Nanobody design against an RdgB/HAM1 family purine NTP pyrophosphatase

The target was a non-canonical purine NTP pyrophosphatase of the RdgB/HAM1 family, from the Microgenomates group.

Target sequence: MRKVLFGTTNLNKVKEASEILGVDVGSVNFEIDEVQSLDPVIVATKKSRAYFEKTKRAVFVEDVSLSFDQLNGLPGTYINDFAKAIGNQGLIKCIGKNGARGAEAKVTIVYKDKAIEKIFVGRVKGIIAKKEKGSNGFGWDSIFIPEGSKKTFAQMSLTEKNKYSMRAIAFKKFHNWLKKK

Starting nanobody, numbered sequentially along the chain: QVKLEESGGGLVQAGGSLRLSCAASERTFSRYDVAWFRQAPGAEREFVAVIRGIDGSTYYADSVKGRFTISRDNAKVTVYLQMNNLKREDTAVYFCAVLKRLASGGNVKSRLYWGQGTQVTVSS

Folding the sequences together gives this model.
């Protein structure tokens, strides 16, 4: 039974979302207009509206950002492009040894159907590590130390990471809302 | 698609200066964030500097702060990187990039659109 569509080509994300949400989640992939913003809410909102207009079905999307205090919010929503271009070690070097190491990880989920648009945000503050640590997880997990811990996300088990993770926070809010719908 | 053309590279002695230019064929270039990256032989690419389209604010990698200045001339549709007090470790191919975001079906295609690069060589 498919009740919502996830605007992604990442099948691992679709499986994870289906397990967290307790419903069958399909995926959808369309090319949409360019969105240029450091604000992940704007990016995710425009993305979800475009997907709804193409499918006329309930859809959700996510956008992830990692904002560095030293770079006044960059990479922000460009984090994946920066990581592709310069790697995690290059991301660390953007700050340098005397720079401000504060950062914020944020996931924005936007759900859109015929009647409504709902936004669910998970954010966690932390710092950018001085070097990569850990081998768990994915992406930039090895460089982000969430507030309240001394470990990078990559040094944590999934259970430990989910105590801090911006994605877990956002999906729990979405799950709770979706259950009552 | 934005076409980017870097120029101004060359051979310079340590302590010297060069100015790189990144020219674009489209006026929309003035609206985008533009960054310089560099890649030395056998090394990973690294961030150098960025100028934001919305407010002109600038940010620099620690290794170049105080020596390099990024600026924009919207009338000429050009971004500049003024490089002063050059050091041997500044030797690299320098790339300008426009930061654009294209979201497509959950795929986010490359949002950095690159020039072809210009060589900077700093001799001792």
């Amino acid at each position: 039974m498919r009740k919502v569509l996830f605007g992604t080509t990442n099948l691992n994300k679709v499986k994870e979302a289906s397990e967290i949400l307790g419903v069958d989640v399909g995926s959808v992939n369309f090319e949409i207009d360019e969105v240029q913003s450091l604000d992940p809410v704007i990016v995710a909102t425009k993305k979800s509206r475009a997907y709804f207009e193409k499918t006329k079905r309930a859809v959700f999307v996510e956008d992830v950002s990692l904002s560095f205090d030293q770079l006044n919010g960059l990479p922000g929503t460009y984090i994946n492009d920066f990581a592709k271009a310069i790697g995690n070690q290059g991301l660390i070097k953007c700050i340098g040894k005397n720079g401000a190491r504060g950062a914020e990880a944020k996931v924005t989920i936007v759900y859109k159907d015929k009647a409504i648009e709902k936004i669910f945000v998970g954010r966690v503050k932390g710092i950018i590590a001085k070097k990569e640590k850990g081998s768990n997880g994915f992406g930039w997990d090895s460089i982000f130390i969430p507030e309240g811990s001394k470990k990078t996300f990559a040094q944590m088990s999934l259970t430990e990471k989910n105590k801090y993770s911006m994605r877990a926070i956002a999906f729990k809010k979405f799950h709770n809302w979706l259950k009552k719908k | 698609q934005v076409k980017l053309e870097e120029s101004g590279g060359g051979l310079v002695q340590a302590g010297g200066s060069l100015r790189l230019s990144c020219a674009a064929s489209e006026r929309t270039f003035s609206r985008y964030d533009v960054a310089w990256f560099r890649q030395a032989p056998g090394a990973e690419r690294e961030f150098v500097a960025v100028i934001r389209g919305i407010d002109g604010s600038t940010y620099y990698a620690d290794s170049v702060k105080g020596r390099f200045t990024i600026s924009r001339d919207n009338a000429k549709v050009t971004v500049y990187l003024q490089m002063n007090n050059l050091k041997r470790e500044d030797t690299a191919v320098y790339f300008c990039a426009v930061l654009k975001r294209l979201a497509s079906g959950g795929n986010v295609k490359s949002r950095l659109y690159w020039g072809q690069g210009t060589q900077v060589t700093v001799s001792s």

All structures and binding effects described here came from a predictive model, not from experiments.

The first mutant, L99M+R101F in CDR3, left predicted binding about where it was. M99 lay against the target's Y78 and F82, as leucine had, but without the backbone hydrogen bond to target Q36. R101 had formed a salt bridge with target D63 and a hydrogen bond to the T77 backbone, whereas F101 rested on the target's S37 and V43. Nonpolar contact may have compensated for the lost polar bonds. The starting design remained the reference.

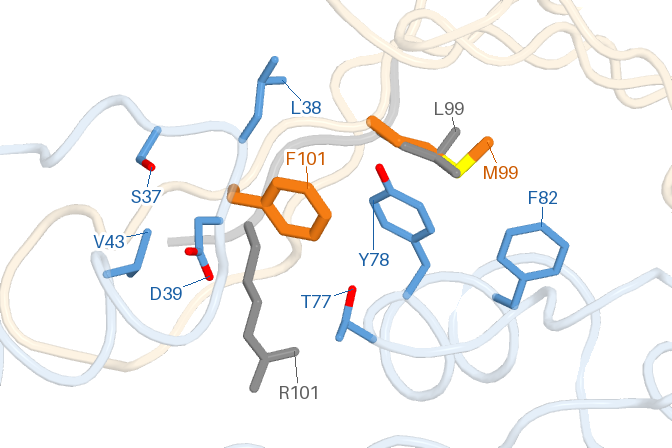
L99M+R101F near target Y78, F82, S37 and V43, with the old binder overlaid on the new pose, old side chains in gray, new ones in orange and target residues in blue. These views use one predicted model apiece and draw its polar contacts as dashes; the description keeps to bonds found in a majority of the models.

With S110V+L112F, also in CDR3, the modelled interaction got weaker. S110 had only grazed the target's D81 and K84, and valine grazed K84 alone. F112 extended leucine's contact with target D81 to F82 and A85 on the same helix, while binder L99 lost its hold on F82. The ring may have competed with L99, but neither replacement could be blamed separately.

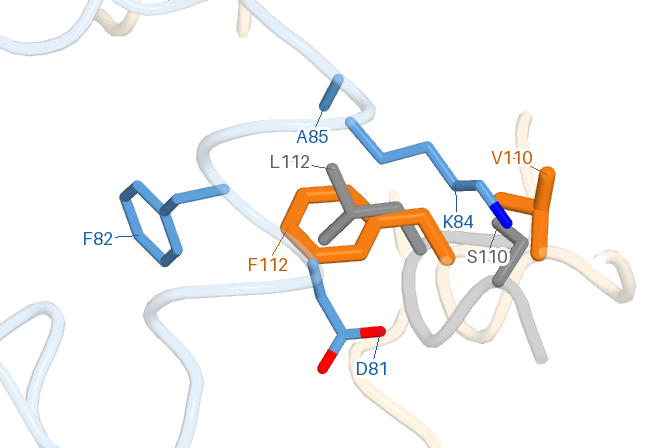
S110V+L112F beside target D81, F82, K84 and A85.

K100R+G105V was predicted to diminish binding. K100 had formed a salt bridge with target E34, which arginine did not reproduce despite having the same charge. G105 had shared a backbone hydrogen bond with target F30, whereas valine only brushed target D33. Binder Y32 also left target Q36. Either lost bond could have contributed.

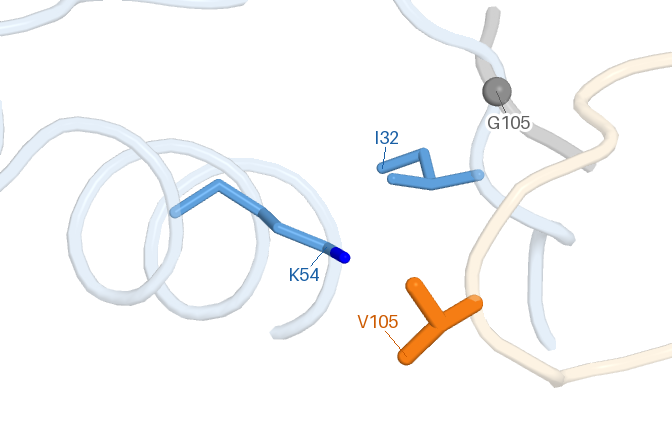
G105V near target I32 and K54, with the old binder overlaid on the new pose.

The L99F+G105D mutant was less likely to bind, by the model. F99 touched the target's D81 and F82 but gave up leucine's contacts with Y78 and Q36. D105 lost the backbone bond to target F30 and scarcely reached N29. The larger ring may have fitted poorly, though the disturbance at 105 was an equally plausible cause.

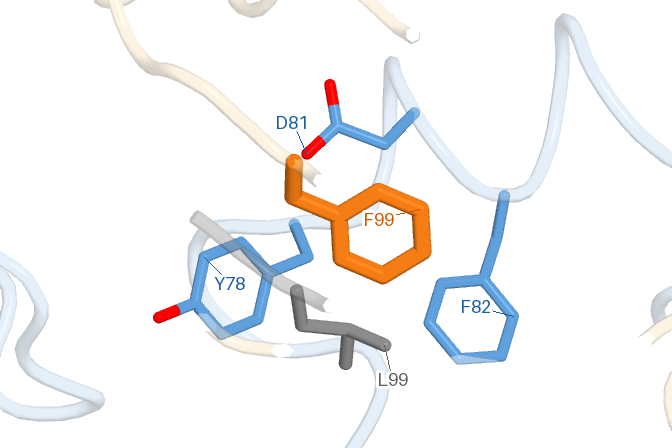
L99F beside target Y78, D81 and F82.

R52K+S104A, spanning CDR2 and CDR3, was expected to hurt. R52 had lightly touched the target's L38 and N72, and lysine retained only the touch on L38. S104 had skimmed target residues F30 to I32, while alanine had no lasting contact. Such marginal contacts did little to explain the result.

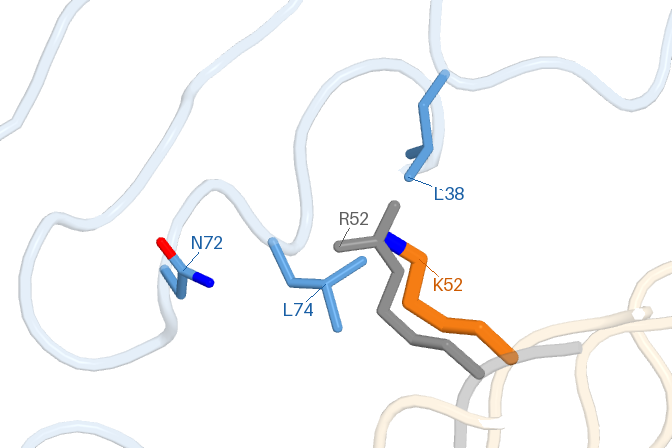
R52K near target L38, N72 and L74.

Y32N+L99I weakened the modelled interaction. In CDR1, Y32 had leaned on target Q36, and the smaller asparagine made no stable contact. I99 kept target Y78 but lost F82 and the backbone bond to Q36. Isoleucine is as hydrophobic as leucine but branches closer to the backbone, so shape may have mattered alongside the missing tyrosine ring.

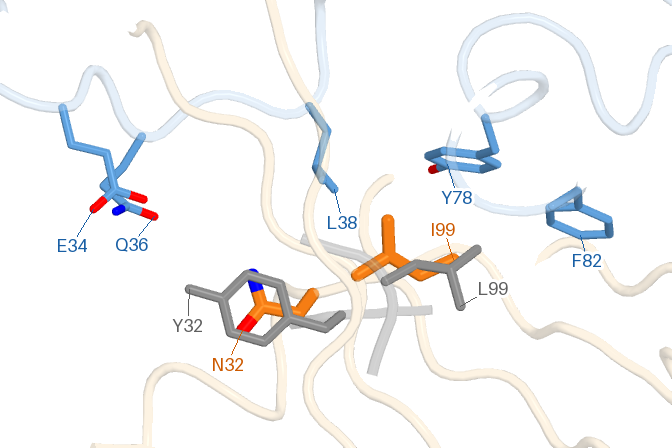
Y32N+L99I near target Q36, Y78 and F82.

On its own, R52S was predicted to diminish binding sharply. Serine lost arginine's faint contacts with the target's L38 and N72, and the pose shifted, separating binder Y32 from target Q36 and binder L99 from target F82. The long side chain may have helped position the binding loops, a role that its few direct contacts would not reveal.

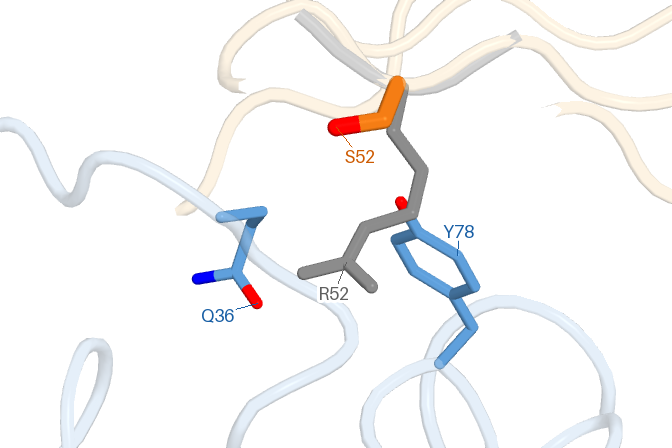
R52S with target Q36 and Y78, the old binder overlaid on the new pose.

For G105A+G106S, the model made binding less likely. These CDR3 glycines had hydrogen-bonded through their backbones to the target's F30 and Y51, respectively. Both bonds disappeared, with A105 settling against target N29 and S106 finding no steady partner. Glycine permits backbone angles that other residues disfavor, and replacing both may have restricted the loop.

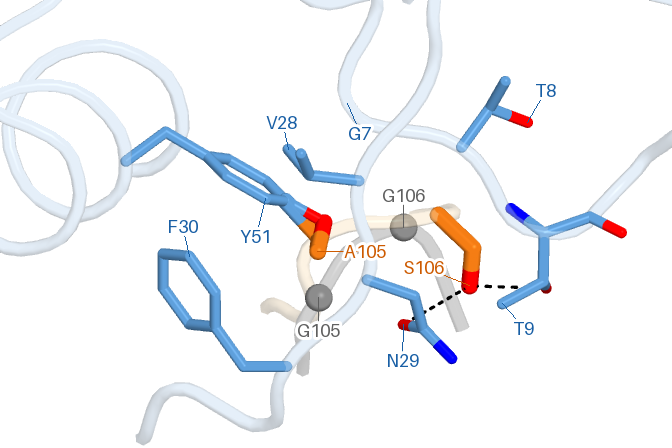
G105A+G106S near target N29, F30 and Y51.

Y59N+L99D was expected to hurt badly. The model could not place this mutant with confidence, so its new contacts were unknown. Y59 in CDR2 had covered the target's L71 and N72, and L99 had sat against Y78 and F82. Both replacements removed nonpolar surface, and aspartate would probably have brought a charge against aromatic rings.

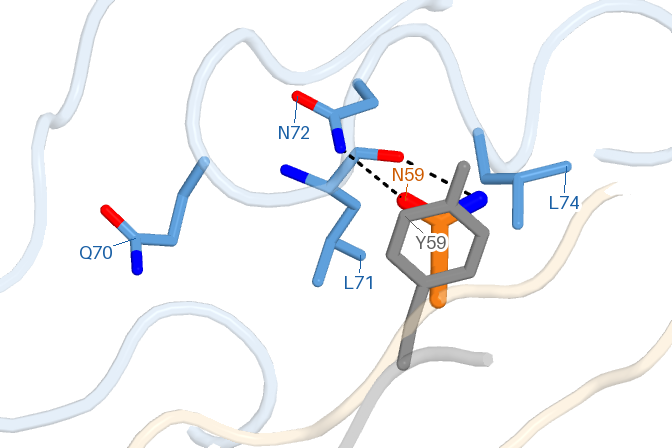
Y59N with target Q70, L71, N72 and L74.

The single replacement L99N also made binding far less likely, by the model, and again gave no reliable pose. Asparagine is uncharged and close to leucine in size, which suggested that polarity itself was poorly tolerated beside the target's Y78 and F82. That reading fitted the earlier tolerance of methionine.

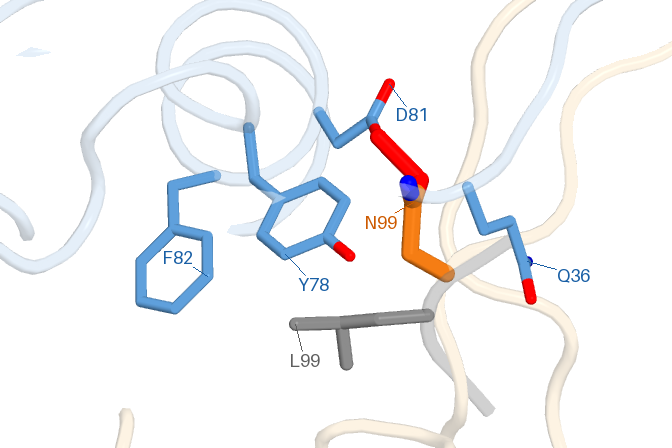
L99N with target Q36, Y78, D81 and F82.

Y59T+R101L was predicted to boost binding. T59 kept tyrosine's contact with target L71, added a hydrogen bond to its backbone and reached L74. L101 gave up arginine's salt bridge to target D63 and nestled against the target's S37, L38, D39, P40, T77 and Y78. Binder V108 also gained target V43, and the S110 backbone bonded to target D81. Both new side chains appeared to fit closely, though their contributions could not be separated. This mutant became the reference.

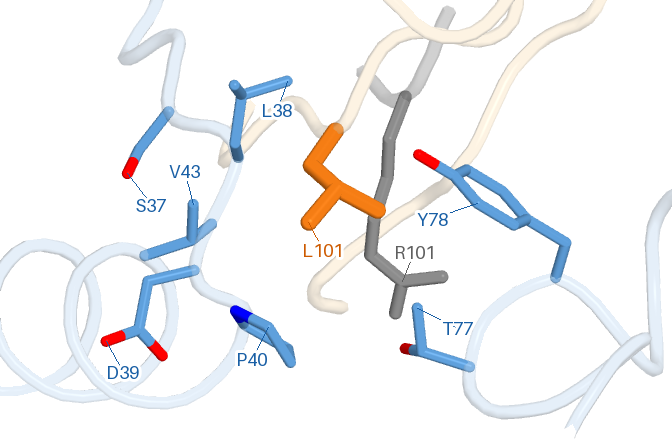
R101L among target S37, L38, D39, P40, T77 and Y78.

Adding S110I+L112I made the modelled interaction weaker. In the new reference, S110 hydrogen-bonded to target D81 through both side chain and backbone. Isoleucine still touched the target's Y78 and D81 but made neither bond, while I112 contacted D81 much as leucine had. The lost polar bonds were the more evident explanation.

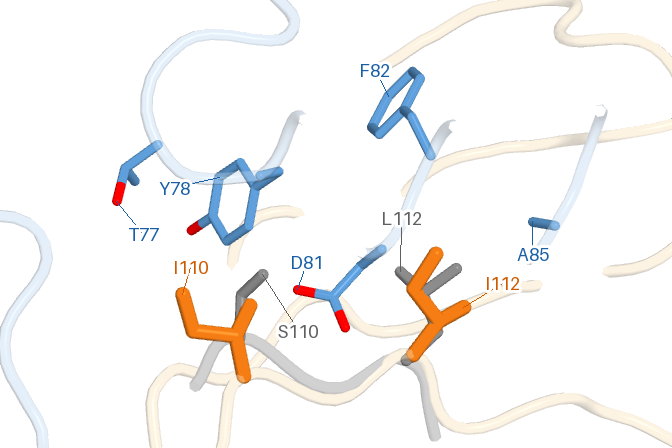
S110I+L112I near target Y78, D81, F82 and A85.

T59S+G105N had no appreciable effect on predicted binding and was not kept. Serine preserved the bond to the target's L71 backbone but lost L74, suggesting that the hydroxyl mattered more than threonine's methyl group. G105 no longer bonded to target F30 in this reference, and asparagine likewise only skimmed that region, perhaps explaining why it was tolerated. The backbone bond from binder S110 to target D81 was lost.

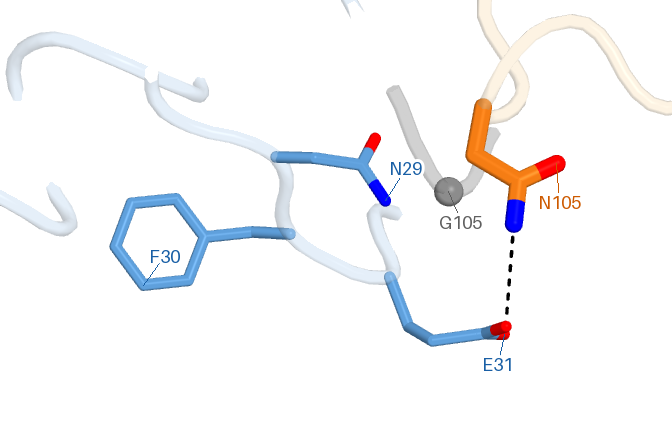
G105N near target N29, F30 and E31.

V108T in CDR3 was expected to help. Valine had rested on the target's V43 and A44, whereas threonine had no persistent target contact. Binder T59 gained a hydrogen bond to target N72 but lost L74, and binder D33 let go of target Y78. These contacts did not explain the gain, although a polar side chain might suit an exposed position. The mutant became the reference, carrying Y59T+R101L+V108T.

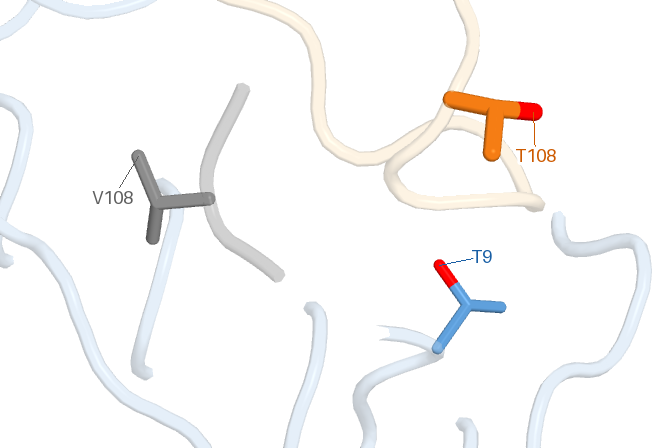
V108T with target T9, the old binder overlaid on the new pose.

With L102R, the modelled interaction became much weaker. Leucine in CDR3 had lain against the target's E34 and Q36, but arginine hardly touched E34, despite their opposite charges. The pose moved, breaking hydrogen bonds from binder Y32 to target Q36 and from the binder's G106 backbone to target N29. This acidic loop apparently favored compact packing here over an added positive charge.

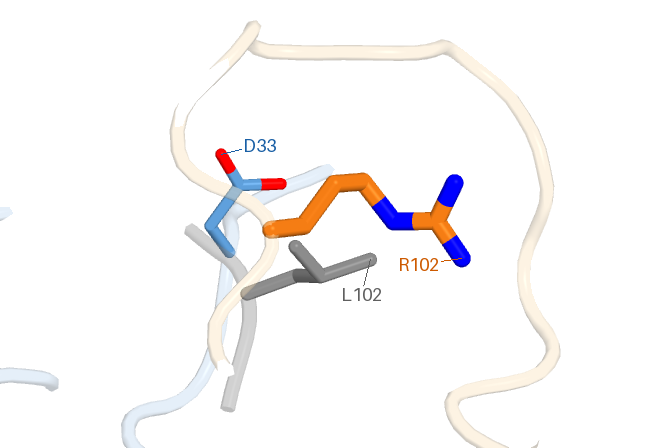
L102R near target D33, with the old binder overlaid on the new pose.

V50I+L112F strengthened the modelled interaction and was kept. In CDR2, valine had sat against target L74, while isoleucine only lightly touched L74 and F82. F112 again spread from target D81 onto F82 and A85. As the pose shifted, binder D33 regained target Y78 and framework F37 moved from target F82 to A85, while the bonds from binder Y32 to target Q36 and binder T59 to target N72 disappeared. Broader coverage of the helix may have helped, but L112F had also appeared in a mutant predicted to be weaker, so any benefit probably depended on context.

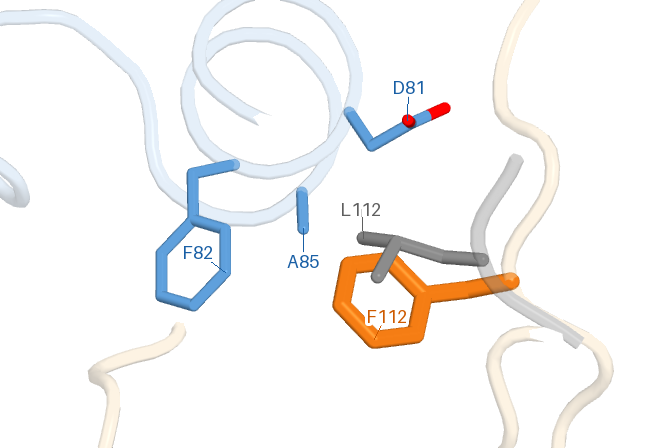
L112F against target D81, F82 and A85.

The best design overall carried V50I+Y59T+R101L+V108T+L112F. It had a confidently modelled interface and was predicted to bind far better than the start.

Final sequence: QVKLEESGGGLVQAGGSLRLSCAASERTFSRYDVAWFRQAPGAEREFVAIIRGIDGSTTYADSVKGRFTISRDNAKVTVYLQMNNLKREDTAVYFCAVLKLLASGGNTKSRFYWGQGTQVTVSS

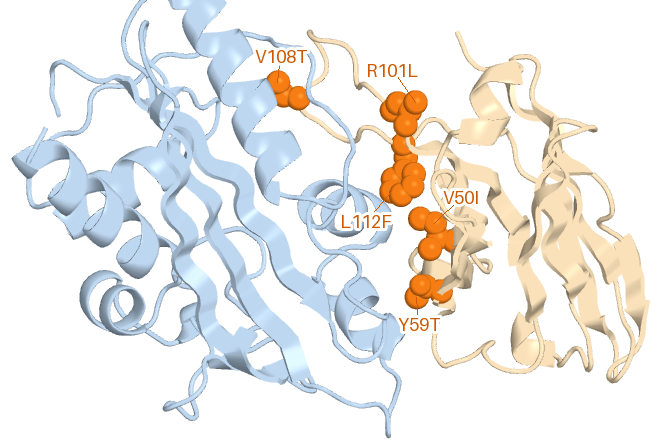
The final complex, with the target in pale blue, the binder in pale orange and side chains that differ from the start as orange spheres.

Overall, the predictions favored nonpolar coverage of the target's Y78, F82, A85 and I86, supplied by binder L99, F112 and framework F37, F47 and W114. Position 99 suited leucine and tolerated methionine. Along the target's loop from D33 to Q36, the final design used binder L102 for packing, the L101 and A103 backbones for hydrogen bonds, and R111 for salt bridges to target E34 and D81. The model also favored a small hydroxyl side chain at 59 near target L71, paired with leucine at 101, along with threonine at 108 and arginine at 52. It argued against polar residues at 99, shortening R52 and placing arginine at 102. Less certainly, because these were tested only in pairs, it disfavored branched hydrophobic residues at 110 and replacing both CDR3 glycines at 105 and 106.